Nanobody variants against barstar

Target, barstar (barnase inhibitor) from Streptomycetaceae: MSSGHPLDLGRGREPWVVFARQDADVVDAALRAFAAGGGRIHRFRATDLHDEQAVHREFAARLAFPGYFGHNWDAVVDCLGDLCTVATDGIGITGVVDRADALVDTPFLRVLVSVLCQGAARANAETDLDGDPLDRPAHAQHWLFLLDDHPTASLAARLDHPDLLLDLSDTLLTVTLNPEVWA

Starting nanobody, numbered sequentially along the chain: QVQLVESGGGSVQAGGSLRLSCAASGSDYWPFMSGWFRQAPGKEREGVAALLTDFGITYYADSVKGRFTVSLDNAKNTVYLQMNSLKPEDTALYYCAATDYSSGSWDSIDDFDYWGQGTQVTVSA

Here is the predicted structure of the unmutated complex.
């Protein structure tokens, strides 16, 4: 099945978060291209992300967050934006959450997705909101949630929020920050 | 917790072949990236080969390209290093390594979280 716009994980732009079926060809192709280009892929199992504390702990451990990490969502945004240990010149990092079906009914899913969008947007920025240069390089950062059992459309209502823009296609649900709120 | 156990080392004459095995236990599936490293007496440990298990992407040191092949048997949860046309310079203690992420630095010791104890390969002239 062909797509009119291939998912390019090596470019530092939206969409930051994508939900897809585990067997979606466009996702497999994007991950293969990203890995072949030297991009860093981190995989998480959604069953290990069963509550907010588990998410904070798993992210801190698997992404090597610094020892001063405060174990809260604002701290996650900061640490995701500062993943300056990216090993490739501008290729970046992609996080993959396998068996994301386990997150569908959690009360924190929308906050997690919002945090991931914010972190990714910050990772791609070269300056802070005041226009001051950040002292680390920008890097591409994207997050893929892979579903085994649920259709991607089932996530739209759960992610409906003024802060987020959703775009649903036959194969993907993509999430970006609403520029009317975050601009 | 993933545990790695190497096997298949031994002594062979130059030009011979060996197949090293690395079985993973403590997990139902192989970690995302596996690697083989070796250390000869008096030398630093060096990367030999690596495999991104889900994608079949392989990496090889220049000194072994065309002679060594890394592969995965999902049914046995085992990664193999097929070593052909062996040379005395290949004599070393060979280590299996793995990690839960891909890395552009496939041969960096610091990027691998899990390690086996090593298996000896000796190639006589």
């Amino acid at each position: 099945m062909s797509s009119g716009h291939p998912l390019d994980l090596g470019r530092g732009r939206e969409p930051w978060v994508v939900f897809a079926r585990q067997d979606a060809d466009v996702v497999d192709a994007a991950l293969r291209a990203f890995a072949a280009g030297g991009g860093r892929i981190h995989r998480f199992r959604a069953t290990d992300l069963h509550d907010e504390q588990a998410v904070h702990r798993e992210f801190a451990a698997r992404l090597a967050f610094p020892g001063y990490f405060g174990h809260n969502w604002d701290a996650v945004v900061d640490c995701l934006g500062d993943l300056c240990t990216v090993a490739t010149d501008g290729i970046g990092i992609t996080g993959v959450v396998d068996r994301a079906d386990a997150l569908v009914d959690t009360p924190f899913l929308r906050v997690l997705v919002s945090v991931l969008c914010q972190g990714a947007a910050r990772a791609n920025a070269e300056t802070d909101l005041d226009g001051d240069p950040l002292d680390r390089p920008a890097h591409a950062q994207h997050w893929l949630f892979l579903l085994d059992d649920h259709p991607t459309a089932s996530l739209a209502a759960r992610l409906d929020h003024p802060d987020l823009l959703l775009d649903l296609s036959d194969t993907l649900l993509t999430v970006t920050l609403n520029p009317e709120v975050w601009a | 917790q993933v545990q790695l156990v190497e096997s298949g080392g031994g002594s062979v004459q130059a030009g011979g072949s060996l197949r090293l095995s690395c079985a993973a236990s403590g997990s139902d599936y192989w970690p995302f990236m596996s690697g083989w490293f070796r250390q000869a007496p008096g030398k630093e440990r060096e990367g030999v080969a690596a495999l991104l298990t889900d994608f079949g992407i392989t990496y090889y040191a220049d000194s072994v390209k065309g002679r060594f092949t890394v592969s995965l048997d999902n049914a046995k949860n085992t990664v193999y290093l097929q070593m052909n046309s062996l040379k005395p310079e290949d004599t070393a203690l060979y280590y299996c390594a793995a990690t839960d992420y891909s890395s552009g630095s496939w041969d960096s010791i610091d990027d691998f979280d899990y390690w086996g104890q090593g298996t000896q390969v000796t190639v006589s002239a």

All structures and binding effects described here are computed, and none has been measured.

1. As far as predicted binding goes, S102T is detrimental. In the starting design, Ser102 of CDR3 hydrogen-bonds to the backbone of target Gly39 and Ile41, and its own backbone pairs with that of Ile41. The variant has no reliable docked pose. Threonine keeps the hydroxyl, but its branch beside the main chain may crowd this close pairing.

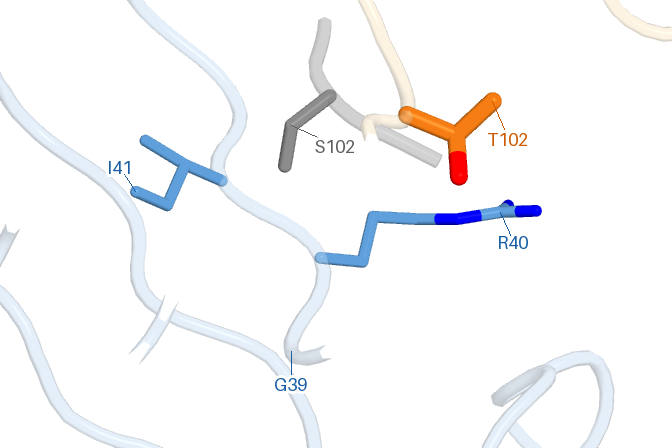
S102T, laid onto the earlier pose near target Gly39, Arg40 and Ile41, with the old side chain gray, the new one orange and target residues blue. Each close-up shows one of several predicted models, with close polar atoms joined by dashes; the text counts only contacts that most of the models share.

2. The G104V variant, modelled with the target, is seemingly a weaker binder. Gly104 in CDR3 only grazes target Gly38, and with valine the complex becomes uncertain. So slight a contact explains little, but the loop may need glycine's flexibility or small size.

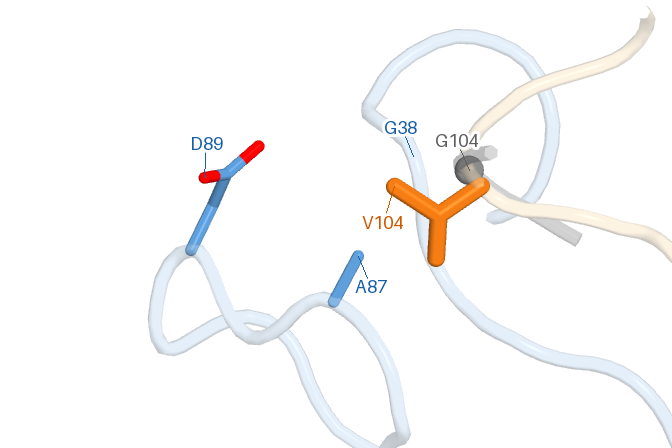
G104V with target Gly38, Ala87 and Asp89.

3. Introduced into the starting design, F32Y produces a predicted loss in binding. Phe32 of CDR1 rests against target Ile41 and Arg43, whereas the tyrosine variant cannot be placed with confidence. This patch probably favors a purely nonpolar ring, since a buried hydroxyl is costly without a hydrogen-bond partner.

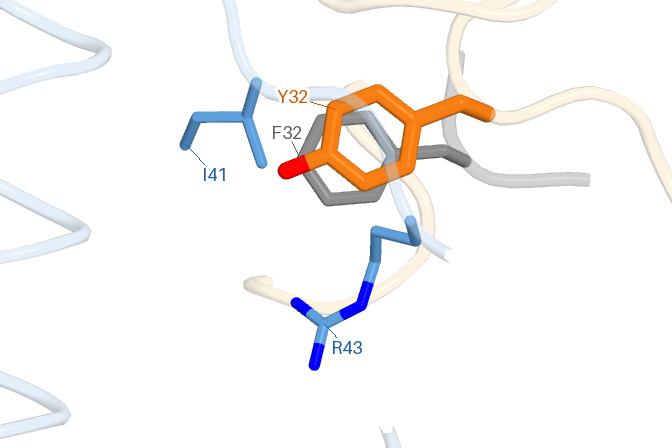
F32Y with target Ile41 and Arg43.

4. For binding to the target, D100T+G104E is predicted to be detrimental. In CDR3, Asp100 lightly brushes target Ile41, Arg43 and Arg62, and Gly104 skims target Gly38. The variant finds no dependable pose. Removing an acid near arginines could hurt, as could again replacing the glycine, but the effects cannot be separated.

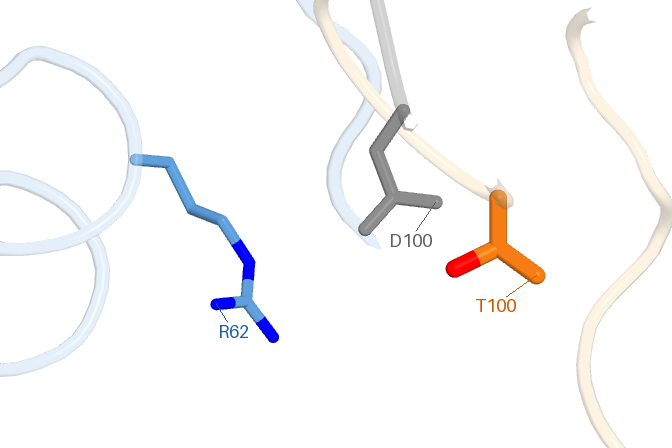
The D100T mutation with target Arg62.

5. Modelled in the complex, F55L+S102W appears to be a stronger binder, and it becomes the current lead. In CDR2, Leu55 keeps the phenylalanine's packing against target helix residues Leu31 and Arg32, and the backbone hydrogen bond to Arg32, but no longer reaches Ile41. Trp102 retains the backbone pairing with target Ile41 and the hydrogen bond to the Gly39 backbone. It also bonds to the backbone of target Ala35 and packs against Ala35 and Ile41.

Elsewhere, binder Ser27 gains a hydrogen bond to target Arg45, binder Asp100 pairs backbones with target Arg43, and binder Asp54 comes near the like-charged target Asp98. The indole plausibly fills space between helix and strand while the smaller leucine makes room, although neither mutation can be credited alone.

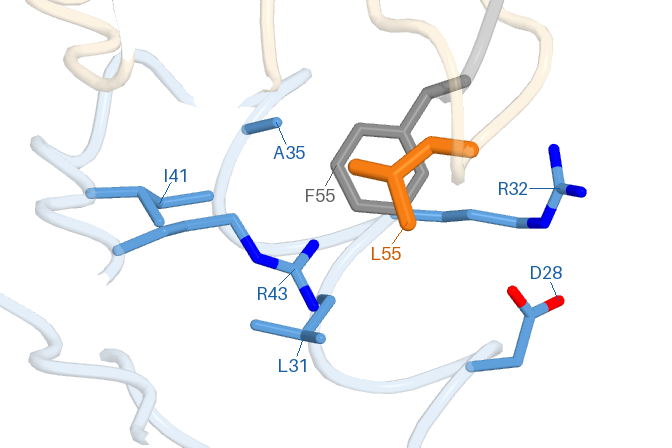
The F55L mutation with target Leu31, Arg32, Ala35 and Ile41.

6. Introduced into the current lead, F32Y produces a large loss in predicted binding. Phe32 still lies against target Ile41 and Arg43 in the lead, and tyrosine again leaves the docking unresolved. The same direction in both backgrounds suggests that the hydroxyl itself is the problem.

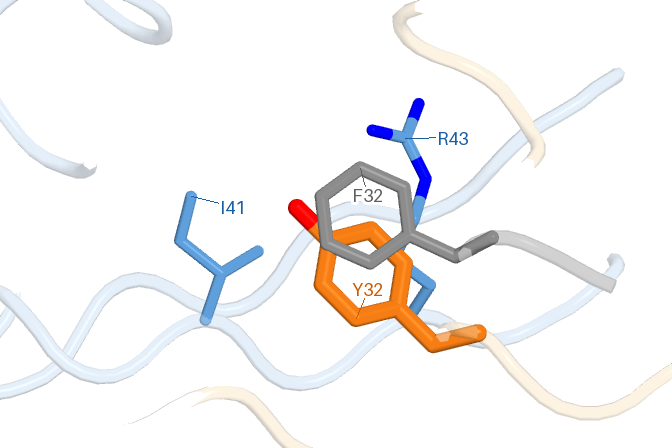
F32Y with target Ile41 and Arg43.

7. As far as computed binding goes, I57V is strongly detrimental. Ile57 of CDR2, which began against target Ala35 and Ala36, packs against target Arg32 in the current lead. Valine yields no trustworthy pose. It is only one carbon smaller, so lost packing seems an incomplete explanation, and the isoleucine may also support its own loop.

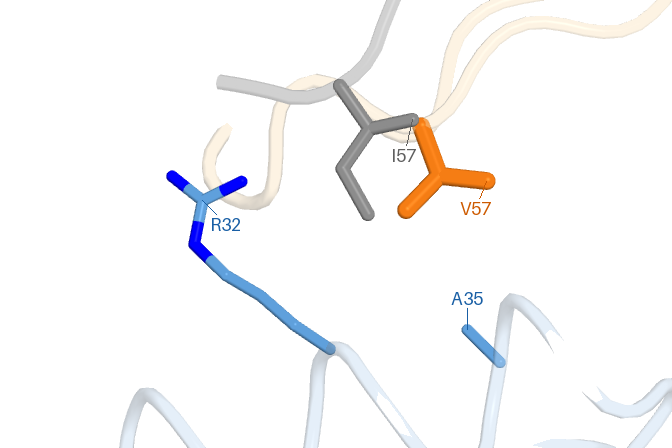
I57V with target Arg32 and Ala35.

8. The modelled D54P variant is seemingly a much weaker binder. Asp54 in CDR2 forms a salt bridge with target Arg43, despite sitting near target Asp98. With proline, no convincing complex emerges. Any relief of repulsion is probably outweighed by the lost salt bridge, by proline's constraint on the backbone, or by both.

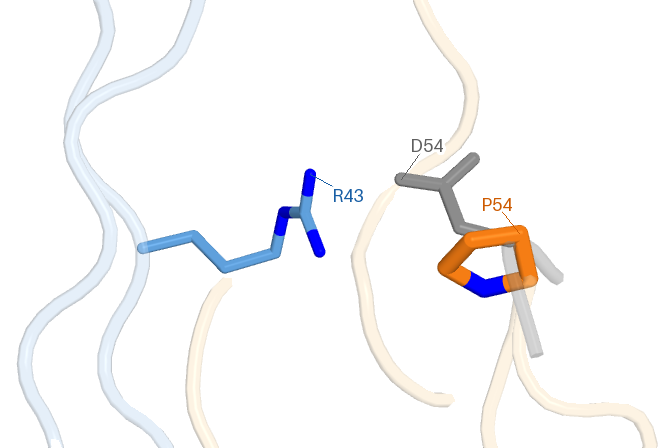
D54P with target Arg43.

9. Placed in the current lead, S103A produces a drop in predicted binding. Ser103 of CDR3 makes only glancing contact with target Gly38, Gly39 and Arg40, and alanine keeps just the touch on Arg40. The hydrogen bonds from binder Ser27 to target Arg45 and from binder Tyr101 to target Arg40 also disappear. The serine hydroxyl may therefore help hold the loop, and with it the nanobody, in position.

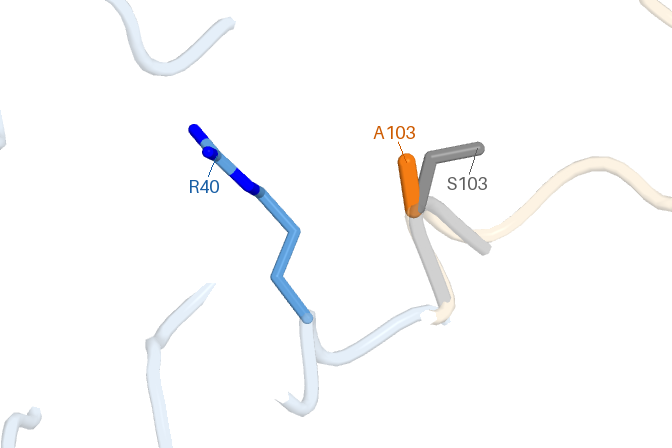
S103A with target Arg40.

10. Where binding is concerned, Y29L+F32Q is predicted to be very harmful. In CDR1, Tyr29 packs against target Arg45 and Arg99, and Phe32 against target Ile41 and Arg43. The variant has no well-defined binding mode. Flat aromatic rings suit arginine side chains, and glutamine brings polarity to a nonpolar contact, so either mutation could be responsible.

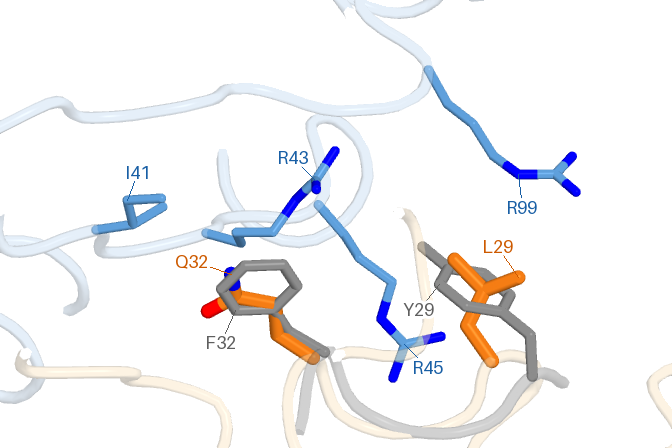
Y29L+F32Q, laid onto the earlier pose near target Ile41, Arg43, Arg45 and Arg99.

11. In the modelled complex, L55Y looks like a far weaker binder. Leu55 sits against target Leu31 and Arg32, with its backbone hydrogen-bonded to Arg32, while the tyrosine variant cannot be docked reliably. Phenylalanine fits here in the starting design, so a ring as such is not excluded. The hydroxyl may be unwelcome, or Trp102 may now leave too little room.

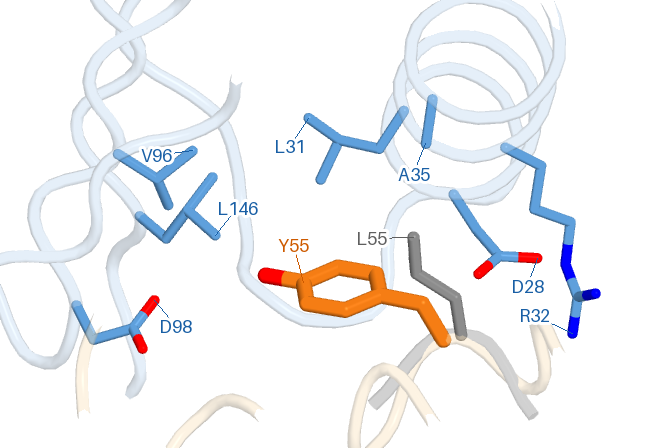
L55Y with target Asp28, Leu31, Arg32, Ala35 and Asp98.

12. Introduced into the current lead, S27I produces a predicted gain in binding, and the variant takes over as lead. In CDR1, the hydrogen bond from Ser27 to target Arg45 gives way to packing of Ile27 against the same residue, and binder Asp100 gains a salt bridge to Arg45. Arginine has a hydrocarbon stem as well as a charged tip, so isoleucine may steady the side chain while leaving the tip available to the aspartate.

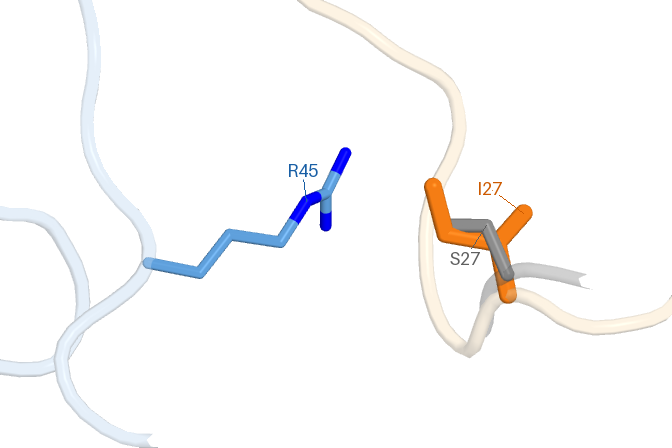
S27I with target Arg45.

13. As far as predicted binding goes, Y101H is highly detrimental. Tyr101 of CDR3 packs against target His42, and with histidine in its place the pose is no longer credible. The smaller, more polar ring probably covers His42 less well, and it may not reach target Arg40, which the tyrosine contacts in earlier models.

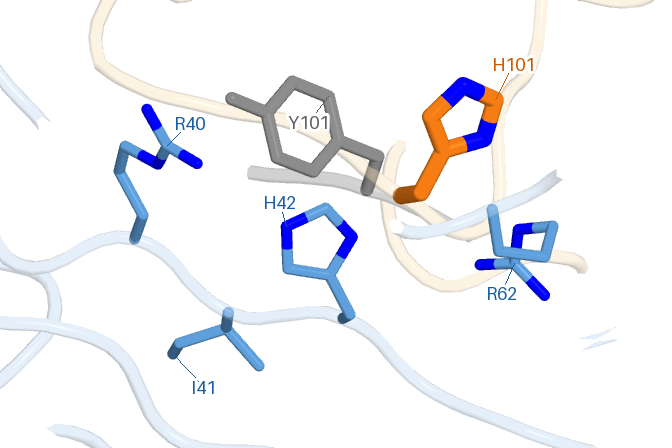
Y101H, laid onto the earlier pose near target Arg40, Ile41, His42 and Arg62.

14. The I57V variant, modelled on the current lead, is seemingly a much weaker binder. Ile57 now only grazes target Arg32, yet valine once more leaves no dependable pose. Direct contacts do not explain a loss this large, which would fit a role in shaping CDR2.

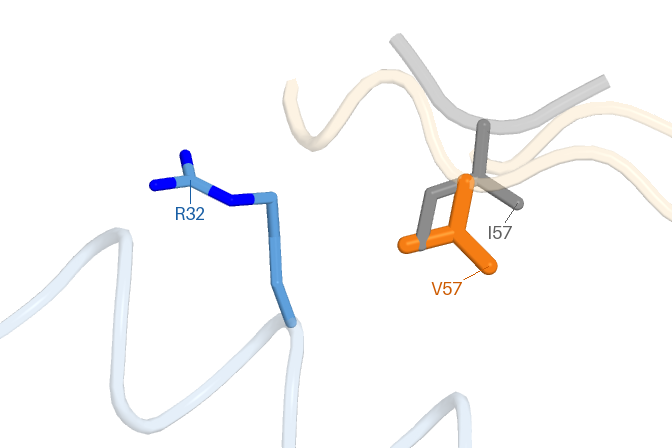
I57V with target Arg32.

15. Added to the current lead, S105N produces a gain in computed binding and is kept. Neither Ser105 nor Asn105 in CDR3 makes a lasting contact with the target, so the contacts do not account for the gain. An effect on loop shape is possible.

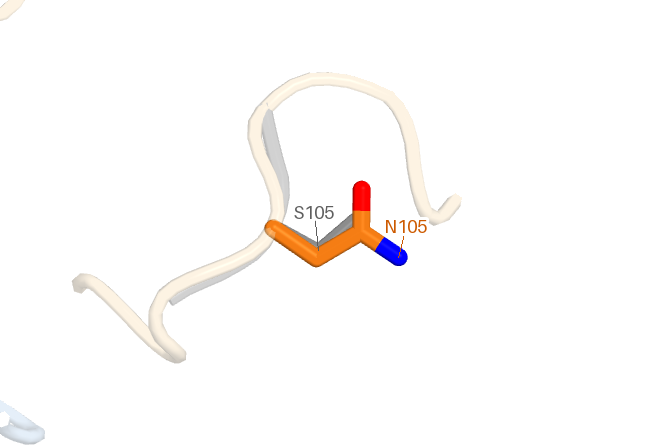
S105N, with no target residue close enough to be drawn.

The best design overall carries S27I+F55L+S102W+S105N. It is predicted to bind far better than the starting nanobody, with a confidently modelled interface.

Final sequence: QVQLVESGGGSVQAGGSLRLSCAASGIDYWPFMSGWFRQAPGKEREGVAALLTDLGITYYADSVKGRFTVSLDNAKNTVYLQMNSLKPEDTALYYCAATDYWSGNWDSIDDFDYWGQGTQVTVSA

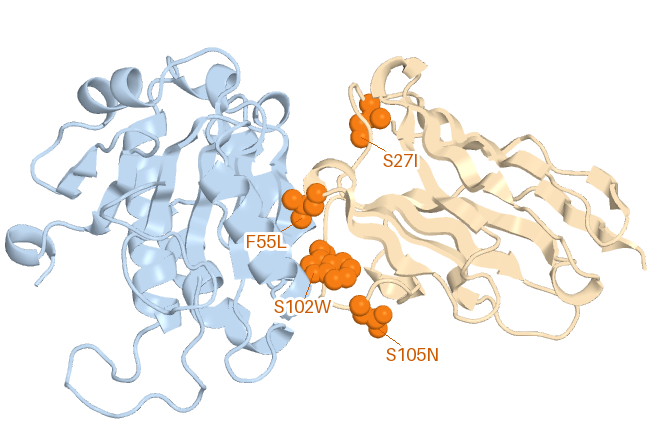
The final complex, with the target pale blue, the binder pale orange and side chains that differ from the start as orange spheres.

Against this target, the predictions favor a binder that pairs its backbone with the arginine-rich strand and covers the neighboring helix with nonpolar side chains. Binder Asp100 and Trp102 supply the backbone pairing, with target Arg43 and Ile41 respectively. The tryptophan also bridges to the helix at Ala35, and is favored together with binder Leu55 against target Leu31 and Arg32.

The target's arginines appear to want both charge and packing. Arg43 takes a salt bridge from binder Asp54 and packing from binder Phe32, which also covers target Ile41. Arg45 takes salt bridges from binder Asp28 and Asp100, and packing from binder Ile27 and Tyr29. Binder Tyr101 offers a large ring to target His42 and a hydrogen bond to target Arg40.

In the binder, the models disfavor tyrosine at 32 or 55, proline at 54, histidine at 101, threonine at 102 and the joint loss of the rings at 29 and 32. They also favor keeping Ile57, Ser103 and Gly104 and having Asn105, although these residues touch the target lightly or not at all.